# Fitting a nanobody to YkuJ

The target is YkuJ, a protein from Leuconostoc; the sequence used here may be one domain of it.

Target sequence: MSPKKKQDTSNLKQILSRLRAMIDSNDNQYQTRRFDAFGIEAVSVDYDQLTGVWTVHEHREVRQFQFDDIDLVAIEIYDVLHDLRLIF

Starting nanobody: DVQLVESGGGLVQAGGSLRLSCAASGFTISNSWIYWGRQAPGKGREWVSDINANTGKAYYASSVKGRFTISRDNAKNTLYLQMNNLKPEDTALYYCVKIYRSGGSLRAVWGQGTQVTVSS

Backbone model:
């Protein structure tokens, strides 16, 4: 039985992988990533490597949340993107 | 009650122009996430353009960038889409959509739409 290619991971796992890369980056203390849906910048995330604090920006609703837990960040991103996919 | 009413559609020759209107009632567009979408016959829905309520920054799908312009008149509570250099592939039902948050989830209110038909 041949193992399946691991590209078929869940959307949440893909989000987590991108967030972990922000922790592991060596080029800047402050990391920023965008998460888009259908040409819309739905969410952006800032991470301060020194403090371990994540800031999630929901730009079109003009609100933000701070977390110290990567899982809560991933869940918030997932929920926004998932809702947008259901609308479109 | 929340309503969106589109108008300004019609039949136009390729290269022509139309201006669509989306009159909103029951809410204020100046602080709302509202956008233009379209659906061509037999196709899925396509996001076309929106405008950020707070910054006024406009966003466009790549297929319409440079040809379409979104704007709003807050006093008339109306969203506009100026469509220039129209092409047959722009033929679609055009509708505006309000996105809002309820119970932690994003939800939508849809207009009925206005038909745009571009002849070659």
């Amino acid at each position: 039985m041949s193992p399946k290619k691991k590209q078929d991971t869940s959307n949440l796992k893909q989000i987590l992988s991108r967030l972990r890369a922000m922790i592991d980056s060596n080029d800047n203390q402050y990391q920023t990533r965008r998460f888009d849906a259908f040409g819309i910048e739905a969410v952006s995330v800032d991470y301060d490597q020194l403090t371990g604090v994540w800031t999630v920006h929901e730009h079109r609703e003009v609100r933000q949340f701070q977390f110290d837990d990567i899982d809560l960040v991933a869940i918030e991103i997932y929920d926004v993107l998932h809702d947008l996919r259901l609308i479109f | 009650d929340v309503q969106l009413v589109e108008s300004g559609g019609g039949l136009v020759q390729a290269g022509g122009s139309l201006r669509l209107s989306c009159a909103a009632s029951g809410f204020t567009i100046s602080n709302s996430w509202i956008y233009w979408g379209r659906q061509a016959p037999g196709k899925g829905r396509e996001w076309v353009s929106d405008i950020n309520a707070n910054t006024g920054k406009a966003y466009y799908a790549s297929s319409v960038k440079g040809r379409f312009t979104i704007s709003r008149d807050n006093a008339k509570n109306t969203l506009y889409l100026q469509m220039n250099n129209l092409k047959p592939e722009d033929t679609a039902l055009y509708y505006c959509v309000k996105i809002y948050r309820s119970g932690g989830s994003l939800r939508a209110v849809w207009g009925q739409g206005t038909q745009v038909t571009v002849s070659s």

The site is largely helical. It combines charged target residues, including E58, R60, E61, R63 and D83, with hydrophobic ones such as I40, L84, I87 and F88.

All structures and binding effects described here are predicted by computation, and none has been measured. Numbering runs sequentially along each chain, without an antibody scheme, and residues belong to the nanobody unless marked as the target's. Each step applies script-chosen substitutions to the baseline, the best design so far.

## Step 1

What does D50N/R107S do to the starting design?

Predicted binding is sharply reduced, and no reliable pose emerges. D50 in CDR2 forms a salt bridge with target R60, whereas R107 in CDR3 only grazes target I87. Losing the acid is the likelier cause, though the two substitutions are not separated.

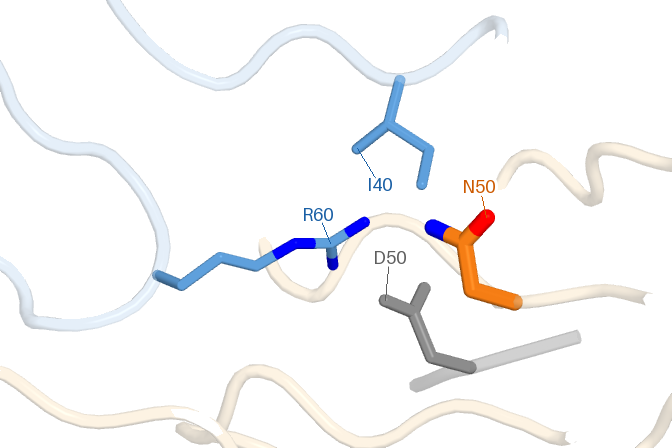
D50N beside target I40 and R60, with the old side chain gray, the new one orange and target residues blue. The close-ups each come from a single predicted structure, whose polar contacts are dashed; the text goes by what most predictions agree on, which may be fewer bonds.

## Step 2

How does Y59Q/G104N fare?

It underperforms badly in silico and cannot be placed with confidence. Y59 in CDR2 rests against target R60, and G104 in CDR3 just reaches target D83. Either lost aromatic packing or lost glycine flexibility could be responsible.

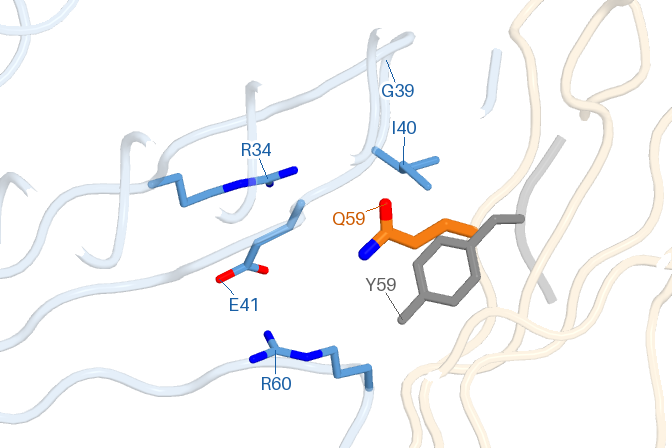
Y59Q with target R34, G39, I40, E41 and R60.

## Step 3

What happens with Y35M/Y59E?

The modelled interaction gets stronger, and this becomes the baseline. E59 replaces tyrosine's packing against target R60 with a salt bridge, while M35 in CDR1 keeps the contact with target F88. Elsewhere, W33, I99 and W110 gain packing against target E61, I87 and F88, respectively. Charge pairing and a more pliable side chain may both help.

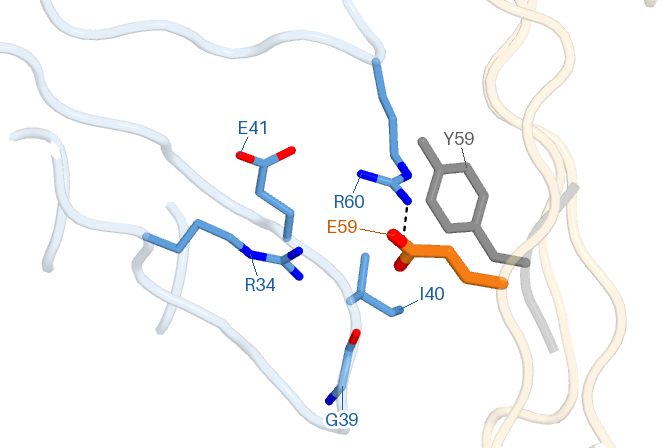
Y59E with target R34, G39, I40, E41 and R60.

## Step 4

What is the effect of W33N/S105G?

Predicted binding falls steeply, leaving no dependable pose. W33 in CDR1 lies against target R60, E61 and L84, a surface that a small, polar asparagine probably cannot cover. S105 hardly meets target D83, but glycine there might loosen CDR3.

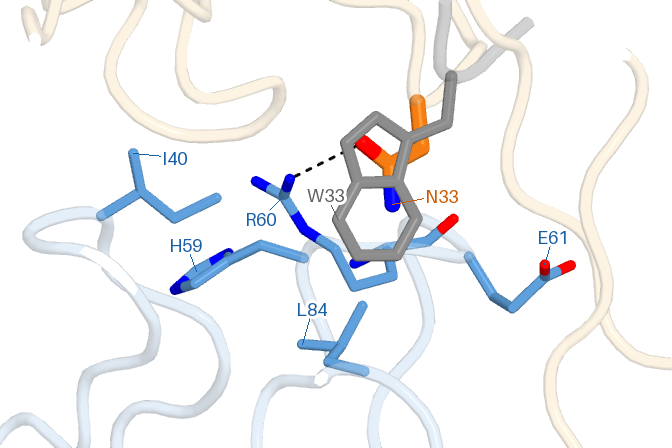
W33N among target I40, H59, R60, E61 and L84.

## Step 5

How does D50E/S105R compare with the baseline?

It is predicted to bind more tightly and is carried forward. The longer E50 keeps the salt bridge to target R60 and adds packing. R105 turns a marginal contact with target D83 into packing and a salt bridge. These gains apparently outweigh the losses, which include E59's bridge to target R60.

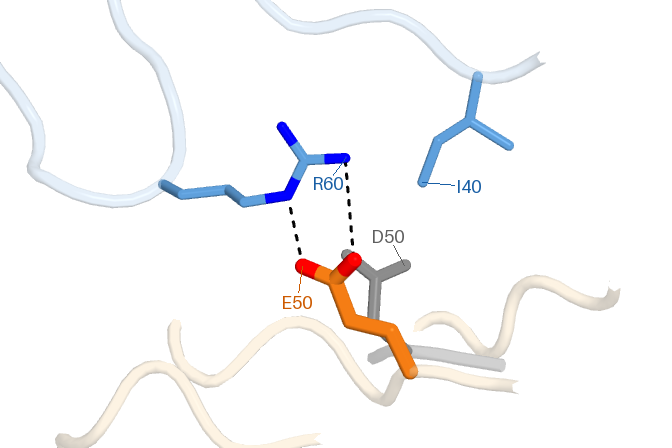
D50E beside target I40 and R60.

## Step 6

What follows from S32D/M35Y?

The pair is predicted to destabilize the complex. Position 32 in CDR1 has no steady target contact either way, and Y35 meets target F88 as methionine does. However, W33 loses its packing against target E61 and L84, and E50 against target R60, suggesting that the bulkier tyrosine may displace its neighbors.

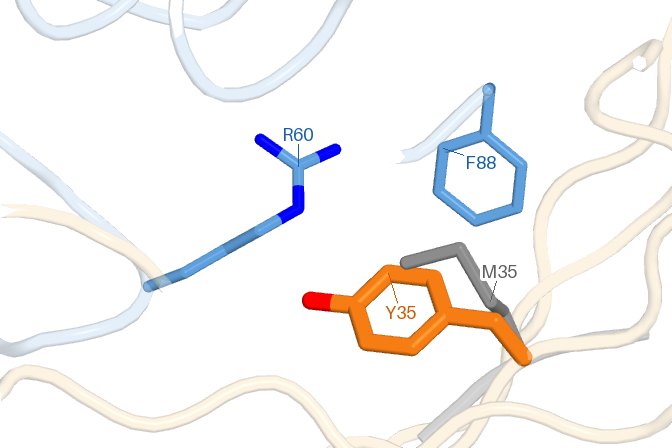
M35Y with target R60 and F88.

## Step 7

What does W33D/V97Y/R101W do?

It greatly underperforms in silico, with no trustworthy pose. It removes both W33's broad packing and the salt bridges from R101 in CDR3 to target E58 and E61. It also enlarges V97, which skims target I87 and F88. Any of these could contribute.

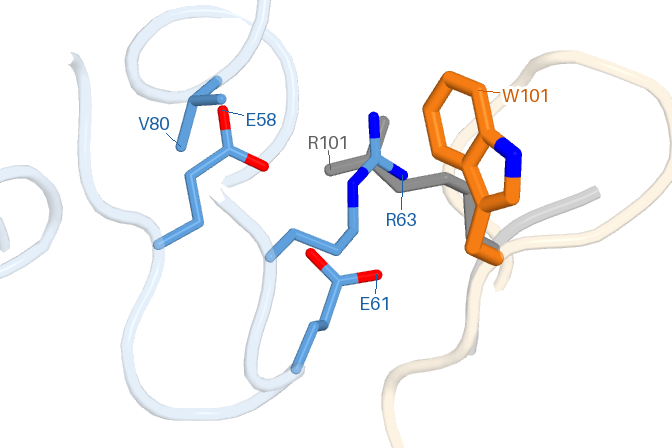
R101W, laid onto the earlier design's pose, with target E58, E61, R63 and V80.

## Step 8

How does the complex respond to R107F/A108L in CDR3?

The modelled interaction gets much weaker, and the pose becomes uncertain. In the baseline, R107 brushes target I87 and A108 sits against it. Leucine may be too large for alanine's space, though an effect of phenylalanine cannot be excluded.

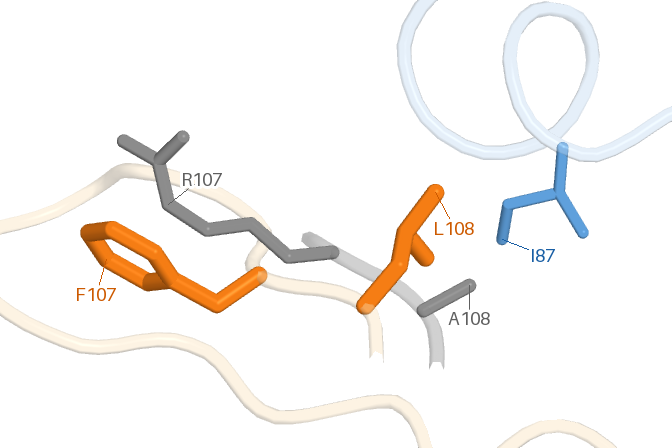
R107F and A108L beside target I87.

## Step 9

What comes of W33R/E50L/E59D?

Predicted binding is heavily reduced, without a credible pose. Target R60 loses its acidic partner E50, and its aromatic neighbor W33 becomes a potentially repulsive arginine. Shortening E59, which now lies against target I40, has no separable effect.

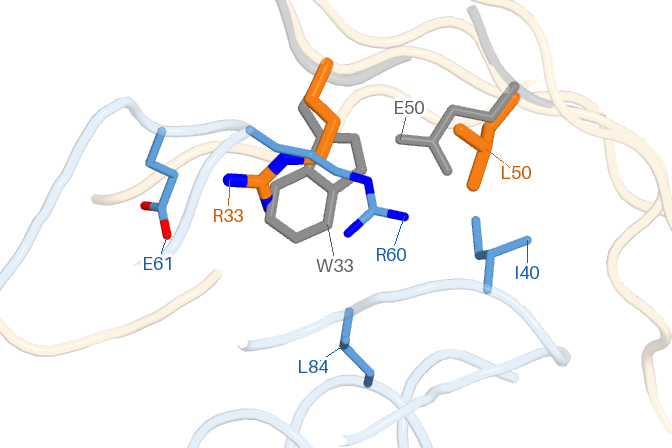
W33R and E50L, laid onto the earlier design's pose, with target I40, R60, E61 and L84.

## Step 10

How does E50D/R105Y perform?

This variant is predicted to bind more weakly. D50 still pairs with target R60 and now contacts target I40, but Y105 only grazes target D83, where arginine forms a salt bridge. Losing that bridge plausibly costs more than the contacts gained elsewhere return.

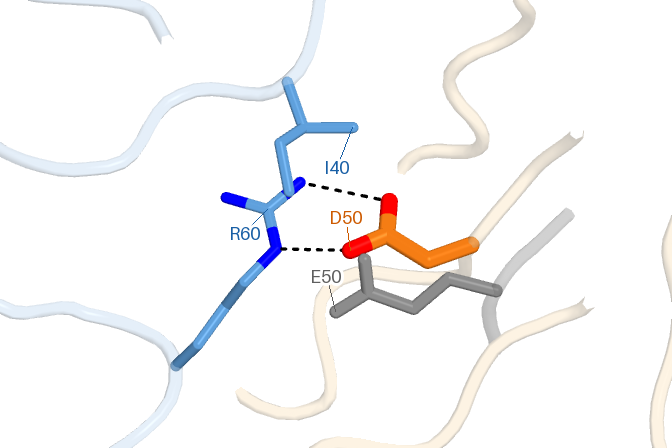
E50D beside target I40 and R60.

## Step 11

What about E50R/N52S?

It is predicted to destabilize the complex severely, and no clear pose is found. Reversing the charge at position 50 would replace attraction to target R60 with repulsion. N52 in CDR2 has only a faint contact with that arginine, making it the less likely culprit.

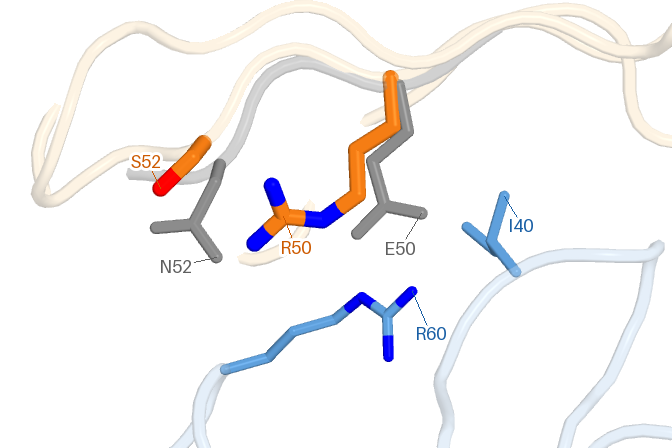
E50R and N52S, laid onto the earlier design's pose, with target I40 and R60.

## Step 12

Where does E59Y/R107A leave the design?

It underperforms the baseline in silico. Y59 lies against target I40 as glutamate does, and A107, like arginine, scarcely reaches target I87. The contacts do not explain the decline.

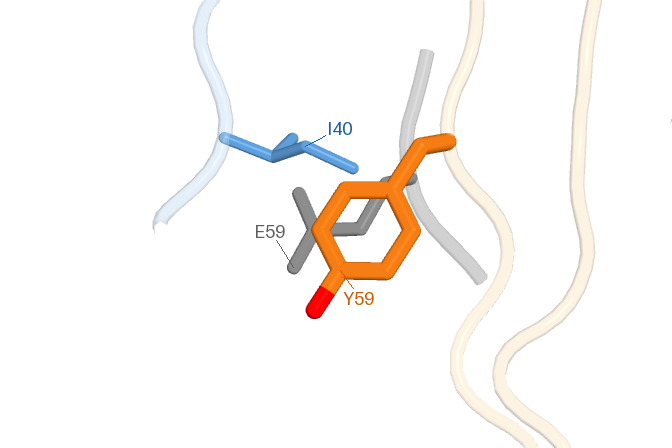
E59Y beside target I40.

## Step 13

What results from W33Y/M35A?

Predicted binding is about unchanged, so the baseline stays. Y33 retains packing against target R60 and L84, loses it at target E61, and adds a hydrogen bond to the arginine. A35 largely withdraws from target F88, but I99 picks up that contact, and R101 gains a salt bridge to target E76. Gains and losses seem to cancel.

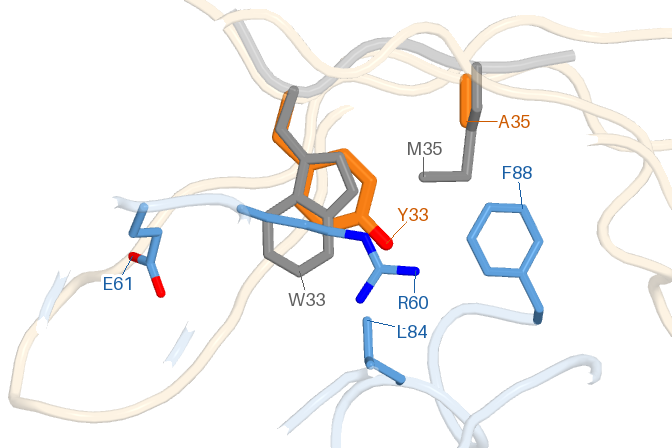
W33Y and M35A with target R60, E61, L84 and F88.

## Step 14

How does W33F/L106P turn out?

The modelled interaction weakens drastically, with no convincing pose. L106 in CDR3 nestles against target D83 and L84 and makes a backbone hydrogen bond to the aspartate. Proline lacks a backbone NH and could break that bond, while phenylalanine offers less surface than W33.

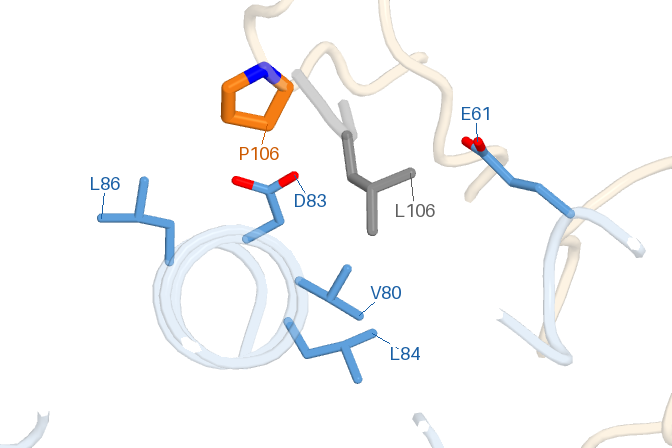
L106P among target E61, V80, D83, L84 and L86.

## Step 15

What does E50D/N52D/R107K bring?

Predicted binding is improved, giving a new baseline. D52 gains packing and a salt bridge with target R60, which asparagine only brushes. D50 keeps its own bridge and contacts target I40, while K107 stays peripheral at target I87. A second acid around the arginine is the likeliest explanation, although N52D is not tested alone.

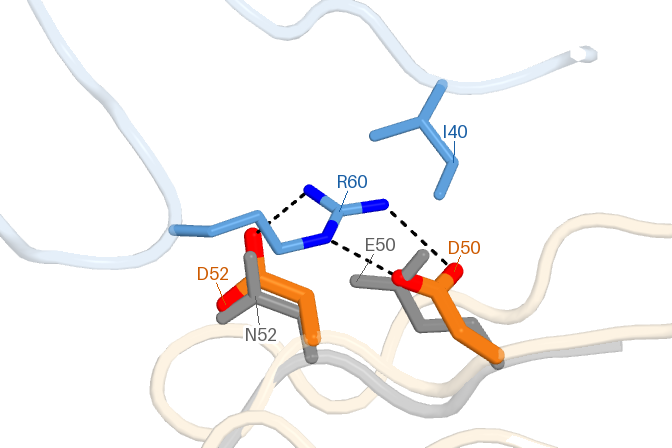
E50D and N52D beside target I40 and R60.

## Step 16

What happens with E59R/I99L?

The variant is predicted to bind far more weakly. E59 lightly touches target G39 and R60. R59 hydrogen-bonds to that glycine's backbone but brings positive charge near target R34 and R60, and D52 loses its packing against the latter. Since L99 in CDR3 preserves the contact with target I87, repulsion seems the main cost.

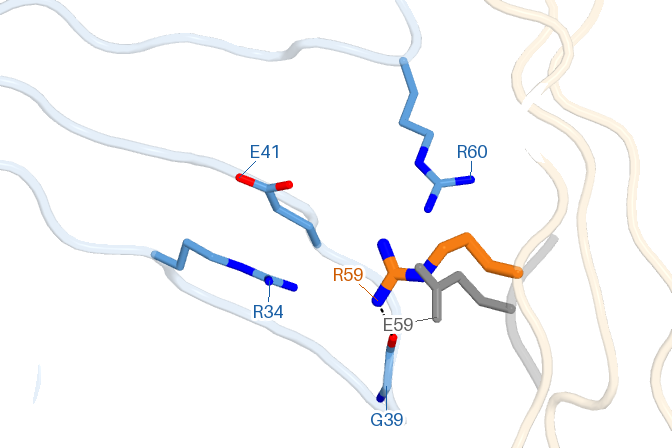
E59R with target R34, G39, E41 and R60.

## Step 17

How does M35Y/D52N/E59Y, which restores starting residues, compare?

It underperforms by a wide margin in silico. Y35 still meets target F88 and Y59 gains packing against target R60, but N52 gives up the salt bridge to that arginine. This fits a preference for acids here, without isolating any substitution.

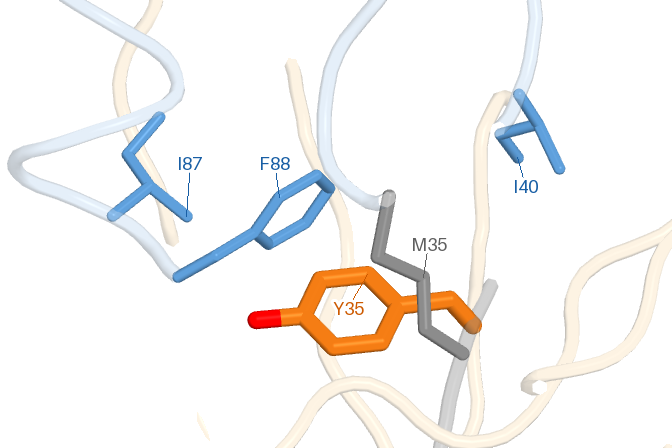
M35Y with target I40, I87 and F88.

## Step 18

What is the effect of N54I/E59Y in CDR2?

Predicted binding is greatly reduced. I54 and Y59 turn glancing contacts into packing against target V62 and R60, respectively. Meanwhile, D50 loses its packing against target I40, and D52 against target R60. The added bulk may unsettle these acids, and losing E59's charge may also matter.

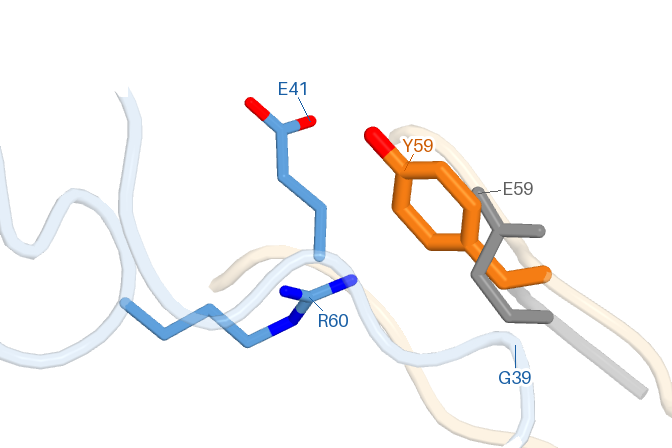
E59Y with target G39, E41 and R60.

## What does this target want from a binder?

The best design comes from step 15 and far outperforms the start in silico, with a confidently predicted interface. It carries Y35M/N52D/Y59E/S105R/R107K, with position 50 back at aspartate.

Final nanobody: DVQLVESGGGLVQAGGSLRLSCAASGFTISNSWIMWGRQAPGKGREWVSDIDANTGKAEYASSVKGRFTISRDNAKNTLYLQMNNLKPEDTALYYCVKIYRSGGRLKAVWGQGTQVTVSS

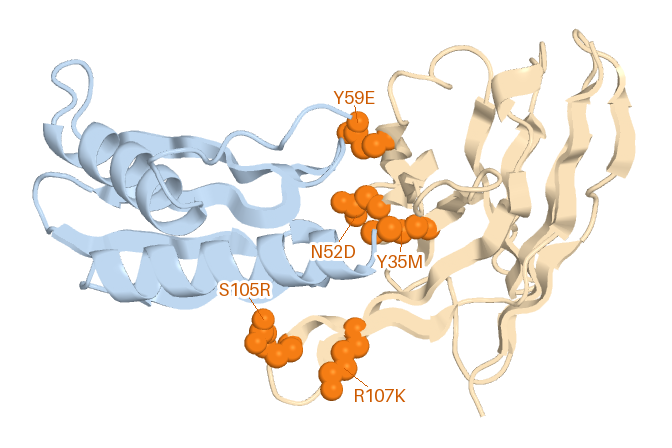
The final complex, with the target pale blue, the binder pale orange and side chains that differ from the start as orange spheres.

The predictions favor complementary charges: acids at 50 and 52 around target R60, R101 facing target E58 and E61, and R105 facing target D83. Glutamate at 59 also appears preferred, even without a lasting salt bridge.

They also favor a large aromatic at 33 over target R60 and L84, either tryptophan or, alongside A35, tyrosine. M35, V97 and framework W47 meet target F88, while I99, A108 and framework W110 surround target I87. L106 supplies both hydrophobic packing and a backbone hydrogen bond.

The models disfavor variants with no acid at 50, arginine at 59, a small polar or charged residue at 33, proline at 106, bulky hydrophobics at 107 and 108, or tyrosine restored at 35 or 59. Because every step combines substitutions, these preferences for individual positions remain inferences.